Nanobody design against a Sphingomonas PilZ domain-containing protein

The target is a PilZ domain-containing protein from Sphingomonas, possibly just one domain of it. The site combines a helix near the C-terminus, the tail after it, an N-terminal loop and a little strand surface.

Target sequence: MHSDLRRELRVQVCIESVMGSSMLGKRKVELLDISNLGCRVSCSLDVPTGTHVVLTMPSLSPISAQVRWSRQGGLGLRFATPLHPLVLERIVVLNRPH

Starting nanobody (VHH) sequence: QVQLQESGGGLVQPGGSLRLSCAASGTDYVIPIMGWYRQAPGKERELVASIALYGITEYAESVEGRFTISRDNVKNTLYLQMNSLKPEDTAMYYCRDEIGDSWGQGTQVTVSS

A model of the two together, with the target as the first chain:
């Protein structure tokens, strides 16, 4: 049986970041998980689906994303461009817990 | 809580090969950094090799060129291919989730003529 195509390989993380948009300004958020297609962040605001945001992790260039869902203190973000596998690996290695 | 189970150890002659496996369970996430460690009697546990999600690896100098670490992200399984084995490779080999700080119980590798 081949892998289910809906299965997205997600990594659990704990990365303090800055999320910004013209409507919301800049907010500190924490990334809770990430894949090449998107991430989940903590955020107490209810942000409308479709909102464009920019996510900035420490020591990395800003990443454009769009809010896919907002509920229960969290946001699901889809990256405007899927992350290259090596970019995702670098994020994980640079932000590993000690 | 991640559980790790090693297998593939055994007795082998010098110059032989073994392949170790470590199956991870207890999580729906891919484990982002995993490693193999070893401990010989009377010695401290040492890193043998580590591997990140898509290919960044690190090897102990004593095994570089002879051992190859690899992983299957779909199965959440870690491997160690050990070639050109030497008596000094004799040790208990442990799998580790570097993020969650979880260890397997180990698999014995004995290299003896």
């Amino acid at each position: 049986m081949h892998s289910d195509l809906r299965r997205e390989l997600r990594v659990q993380v704990c990365i303090e970041s800055v999320m910004g948009s013209s409507m919301l300004g800049k907010r500190k958020v924490e990334l809770l998980d990430i894949s090449n297609l998107g991430c989940r962040v903590s955020c107490s605001l209810d942000v409308p689906t479709g909102t464009h945001v920019v996510l900035t992790m420490p020591s990395l260039s800003p990443i454009s994303a769009q809010v896919r869902w907002s509920r229960q203190g969290g946001l699901g973000l889809r990256f405007a461009t899927p992350l290259h596998p090596l970019v995702l690996e670098r994020i994980v290695v640079l932000n590993r817990p000690h | 809580q991640v559980q790790l189970q090693e297998s593939g150890g055994g007795l082998v002659q010098p110059g032989g090969s073994l392949r170790l496996s470590c199956a991870a369970s207890g999580t729906d996430y891919v484990i982002p950094i995993m490693g193999w460690y070893r401990q010989a009697p009377g010695k401290e546990r040492e890193l043998v090799a580590s591997i990140a999600l898509y290919g960044i690896t690190e090897y102990a100098e004593s095994v570089e060129g002879r051992f190859t670490i690899s992983r299957d992200n779909v199965k959440n399984t870690l491997y160690l291919q050990m070639n050109s084995l030497k008596p000094e490779d004799t040790a208990m080999y442990y799998c580790r989730d570097e993020i969650g700080d979880s260890w397997g119980q180990g698999t014995q590798v004995t290299v003896s003529s």

The structures and their effects on binding are computed, so they are plausible guesses rather than measurements. Numbering is sequential along each chain, with no antibody scheme applied. Each variant is made from the running best, initially the starting design, which the prediction cannot place reliably on the target.

With L53T in CDR2, the binder is predicted to end up binding worse. Neither design has a dependable pose, so contacts cannot explain the difference, and Leu53 stays.

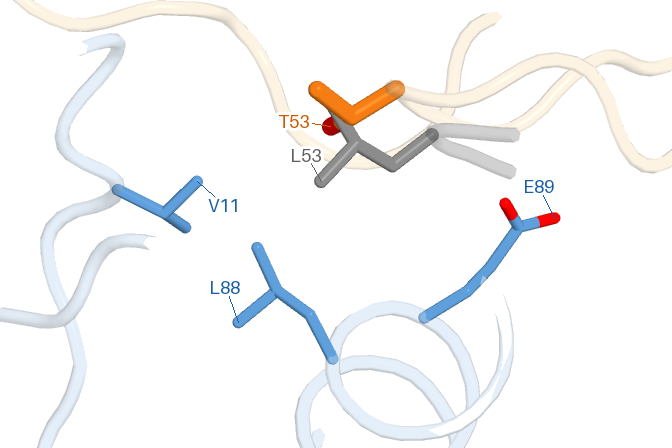
L53T near target Val11, Leu88 and Glu89, with the old side chain gray, the new one orange and target residues blue. Only one of the repeated predictions is pictured each time, with dashes for its possible hydrogen bonds; the text counts only contacts that most of the models share.

For the variant combining Y29L in CDR1 with L53Q, Y54F and G55F in CDR2, we'd expect weaker binding than the running best's. Its placement is also uncertain, and no single mutation can be blamed. None is kept.

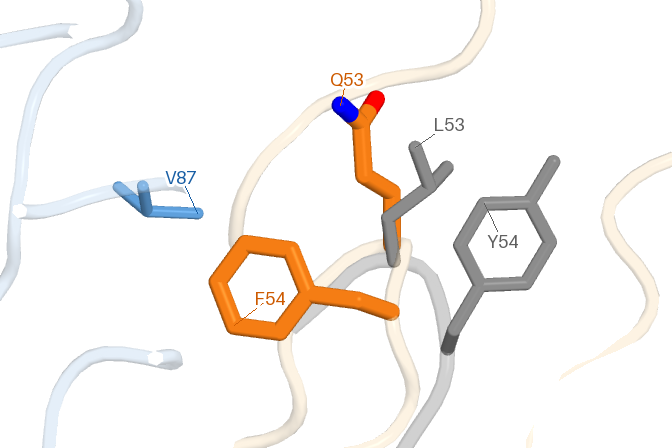
Y54F and L53Q near target Val87, with the designs superimposed.

On this prediction, I99Y in CDR3 would make binding much stronger. The binder now has a defined pose, with Tyr99 against target Val13, Val92, Arg96 and Pro97 and hydrogen bonded to the backbone of Val92 and Asn95. The ring probably bridges the N-terminal loop and the helix end, while the hydroxyl offers bonds that isoleucine cannot. This becomes the running best.

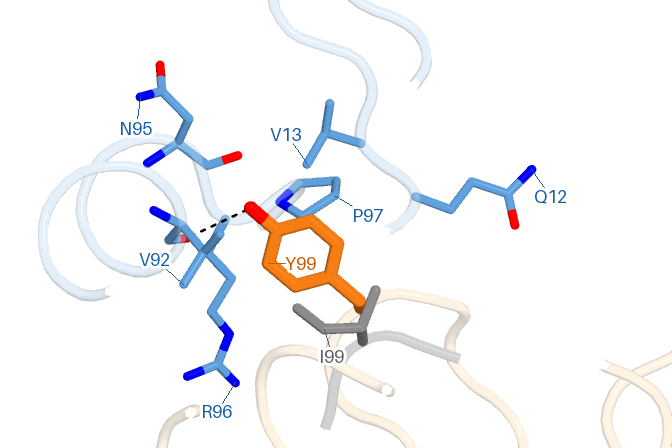
I99Y among target Val13, Val92, Asn95, Arg96 and Pro97.

Against the running best, V30F and P32F in CDR1 with A52W and Y54I in CDR2 are predicted to be far worse. Beforehand, binder Val30 touches target Leu9, Pro32 meets Val11 and Val92, and Ala52 and Tyr54 both rest on Glu89. Afterwards no reliable pose remains. Three new aromatic rings may overcrowd a close fit, though their effects are not separated. The set is dropped.

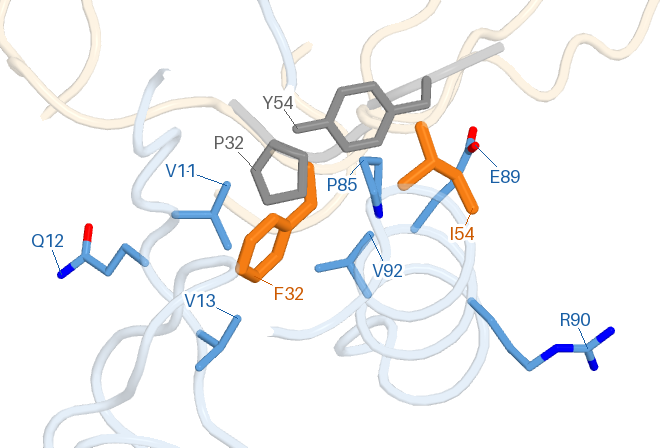
Y54I and P32F near target Val11, Pro85, Glu89 and Val92, with the designs superimposed.

In the model, G55T in CDR2 appears to boost binding greatly. Binder Gly55 hydrogen bonds to target Glu89 through its backbone. Thr55 keeps that bond and adds one from its hydroxyl, and binder Leu53 now also rests against Glu89. The loop plausibly holds this carboxylate more completely, and replacing glycine may stiffen it. G55T joins I99Y in the running best.

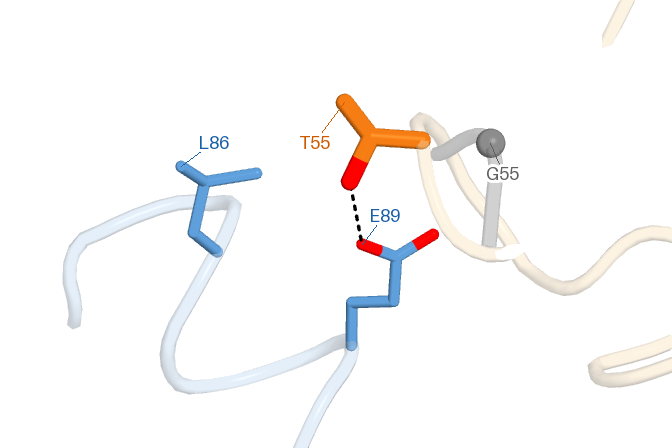
G55T beside target Leu86 and Glu89.

As for Y29L in CDR1, the binder is predicted to bind about as well as before. Binder Tyr29 lies against target Arg10, Val11, Gln12 and Asp33 and hydrogen bonds to Asp33 and Arg40. Leucine loses those bonds and the Val11 contact, but gains nearby may compensate, including a backbone bond between binder Val30 and target Gln12. Tyr29 is retained.

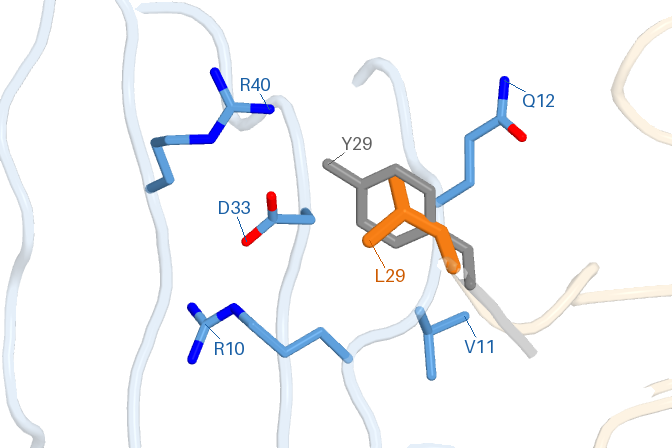
Y29L beside target Arg10, Val11, Gln12, Asp33 and Arg40.

For the I33V variant in CDR1, we'd expect binding to be weaker than the running best's. Binder Ile33 reaches target Val93 and Arg96, whereas valine makes no lasting contact. One carbon fewer seems to leave it short of the surface. Ile33 stays.

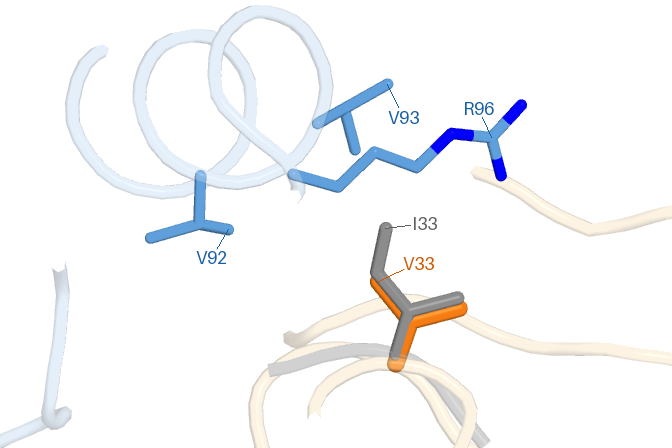
I33V facing target Val92, Val93 and Arg96.

On this prediction, A52G and T55G in CDR2 with Y99S and G100R in CDR3 would make binding much weaker. The binder can no longer be placed with confidence. Removing the two side chains behind the earlier gains is a likely cause, but the other mutations may contribute. All are discarded.

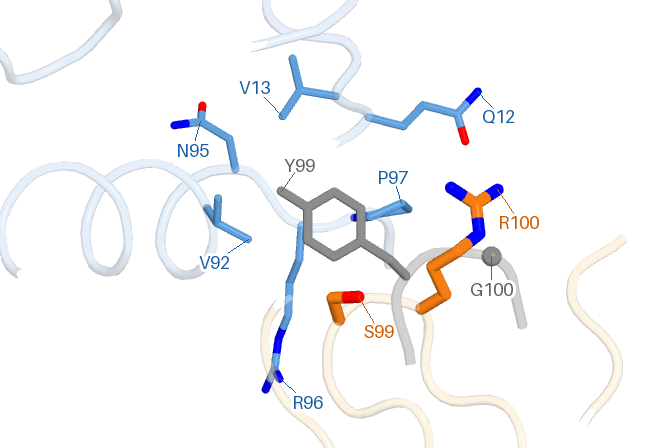
Y99S and G100R near target Val13, Val92, Arg96 and Pro97.

Compared with the running best, Y99W gives worse predicted binding. Tryptophan still touches target Val13 and Pro97, but gives up Val92, Arg96 and the hydrogen bonds to the target backbone. Binder Ile33 also loses target Val93. An aromatic ring alone appears insufficient without tyrosine's shape and hydroxyl, and Tyr99 stays.

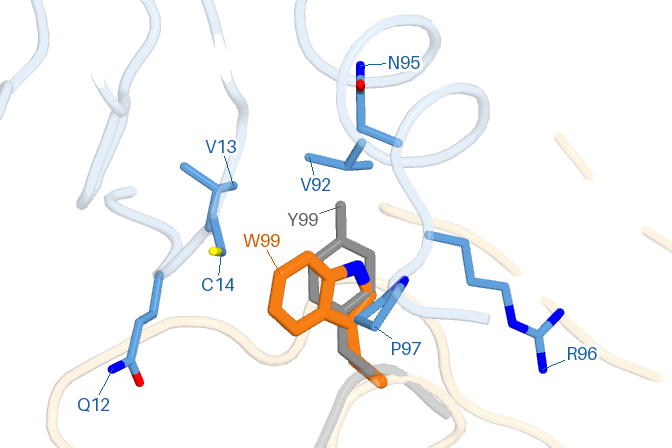
Y99W among target Val13, Val92, Asn95, Arg96 and Pro97.

In the model, V30D in CDR1 appears to be neutral. Both residues touch target Leu9 and pair backbone to backbone with Arg10. Aspartate trades the contact with target Val11 for a salt bridge to Arg7 and a further bond to the Arg10 backbone. The cost of stripping water from the charge may cancel these gains. The mutation is not kept.

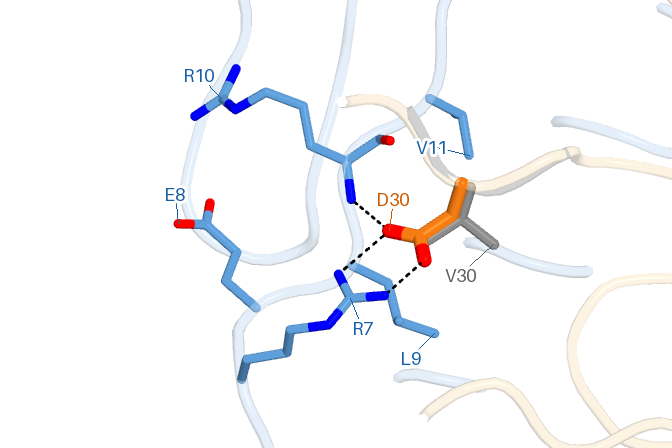
V30D along target Arg7, Leu9, Arg10 and Val11.

With I33V, L53F, Y54F and Y99L, spread over all three CDRs, the binder is predicted to end up binding far worse. In the running best, Leu53 nestles among target Val11, Leu88, Glu89 and Val92, while the variant has no trustworthy pose. I33V is already unfavorable alone, Leu99 lacks a hydroxyl and Phe53 may be too bulky, but their shares are unknown. The set is rejected.

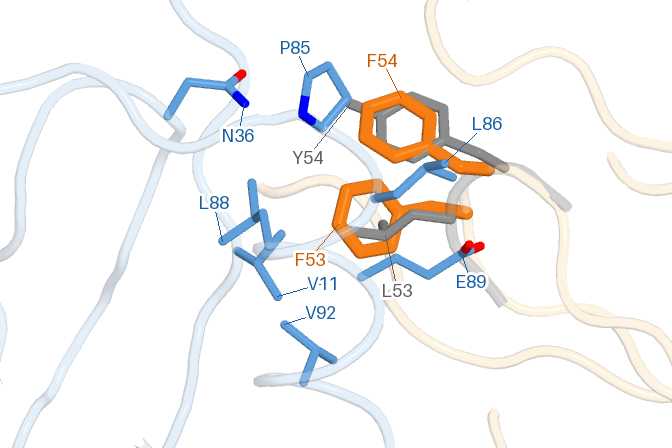
L53F and Y54F near target Val11, Pro85, Leu88, Glu89 and Val92.

For the variant with T in place of valine and L in place of isoleucine in CDR1 (V30T and I31L), plus Y54H in CDR2 and E98Q in CDR3, we'd expect stronger binding than the running best's. Binder Thr30 and His54 keep their predecessors' contacts, and position 31 still has no steady partner. Gln98 exchanges a salt bridge with target Arg96 for hydrogen bonds to Arg96 and the Pro97 backbone. The binder's own Arg96 also no longer sits close to the target's Arg96, which may ease repulsion, although V30D does the same with no net gain. No mutation can be credited alone, and all four enter the running best.

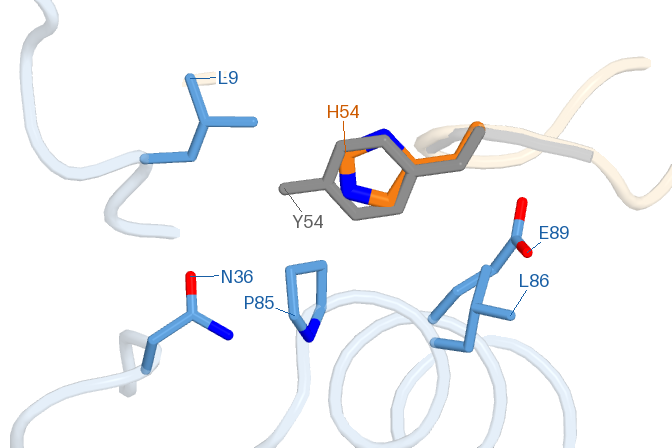
Y54H near target Leu9, Pro85, Leu86 and Glu89.

On this prediction, Y99R would make binding much weaker. Arginine bonds to the backbone of target Gln12 and Val13 instead of Val92 and Asn95. Binder Ile33 loses target Val93, and binder Gln98 loses its bond to Pro97. As with tryptophan, letting go of the helix end seems costly, and Tyr99 is retained.

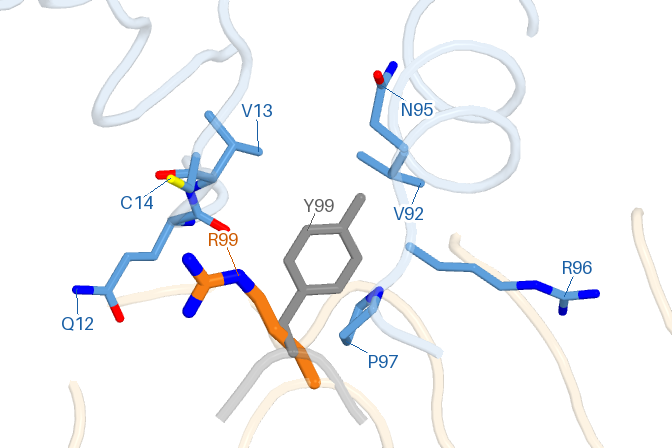
Y99R among target Gln12, Val13, Val92, Asn95 and Pro97.

Set against the running best, P32L in CDR1 is predicted to be far worse. Leucine touches target Val11 and Val92 just as proline does, but binder Ile33 loses Val93, and binder Tyr99 loses both its packing and its hydrogen bond with Val92. The larger residue may push its neighbors off the helix or alter a loop shape set by proline. Pro32 stays.

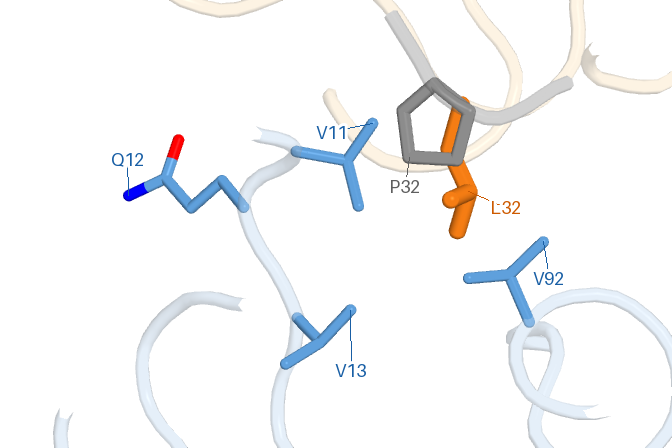
P32L beside target Val11, Gln12, Val13 and Val92.

In the model, I33D appears to compromise binding severely. Aspartate forms a salt bridge with target Arg96 but abandons Val92 and Val93, and binder Gln98 and Tyr99 lose their bonds to the Pro97 and Val92 backbones. Together with I33V, this suggests that nonpolar reach matters more here than charge pairing. Ile33 is kept.

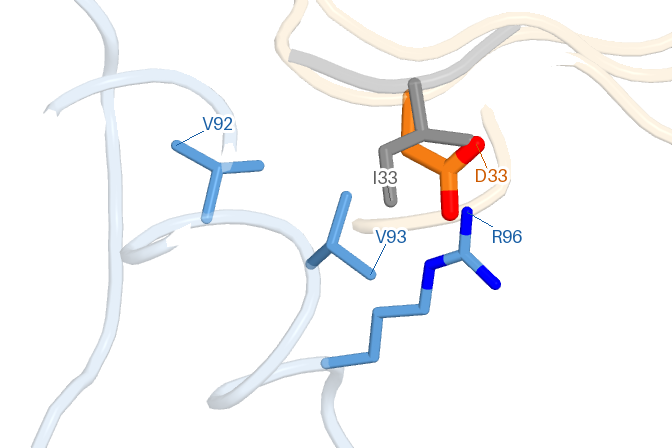
I33D facing target Val92, Val93 and Arg96.

As for Y29S, the binder ends up with worse predicted binding. Of tyrosine's target partners, serine keeps only Gln12, despite which the binder gains a salt bridge elsewhere, from Glu58 to target Arg96. Leucine also lacks tyrosine's hydrogen bonds yet is tolerated, so lost bulk is the likelier problem. Tyr29 stays.

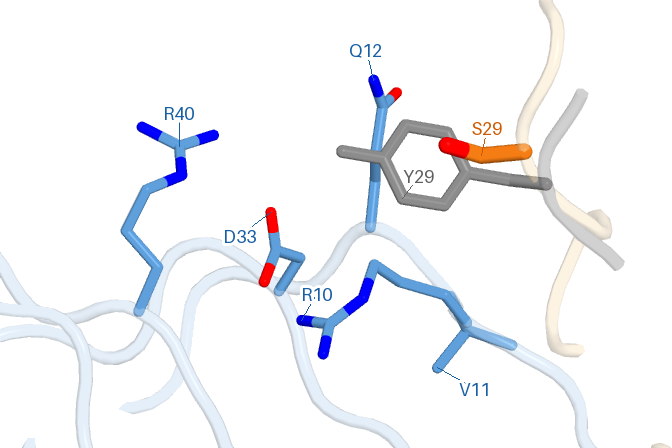
Y29S beside target Arg10, Val11, Gln12, Asp33 and Arg40.

For the A52S variant in CDR2, we'd expect weaker binding than the running best's. Serine keeps alanine's contact with target Glu89 and adds a hydrogen bond, but the backbone of binder Leu53 loses its own bond to Glu89. The hydroxyl probably competes with an already well-placed donor. Ala52 stays.

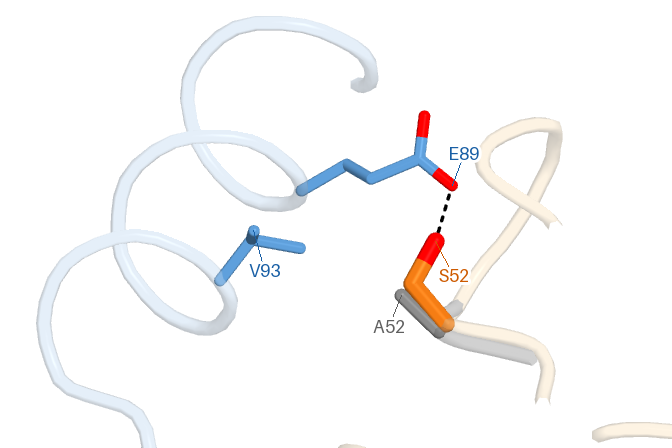
A52S beside target Glu89 and Val93.

The best design overall carries V30T, I31L, Y54H, G55T, E98Q and I99Y. It has a confidently modelled interface and is predicted to bind far better than the start.

Final sequence: QVQLQESGGGLVQPGGSLRLSCAASGTDYTLPIMGWYRQAPGKERELVASIALHTITEYAESVEGRFTISRDNVKNTLYLQMNSLKPEDTAMYYCRDQYGDSWGQGTQVTVSS

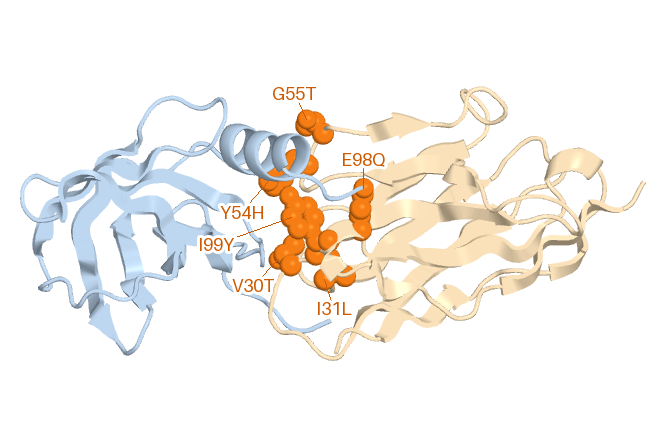
The final complex, with the target pale blue, the binder pale orange and side chains that differ from the start as orange spheres.

The predictions favor a binder that grips the target helix at two places. At its end, binder position 99 wants tyrosine, which packs among target Val13, Val92, Arg96 and Pro97 and bonds to the backbone. At target Glu89, binder residues 53 to 56 supply backbone hydrogen bonds, helped by the hydroxyl of Thr55 and with a small, nonpolar Ala52 alongside. Between these anchors, binder Pro32, Ile33 and Leu53 cover the hydrophobic patch of target Val11, Leu88, Val92 and Val93.

The target's N-terminal loop appears more forgiving: binder position 29 accepts tyrosine or leucine, and position 30 keeps its backbone pairing as valine, aspartate or threonine. The predictions argue against replacing Tyr99, adding bulk at 32, shortening or charging 33, shrinking 29 to serine, and adding polar contacts at the expense of packing or backbone bonds on the helix.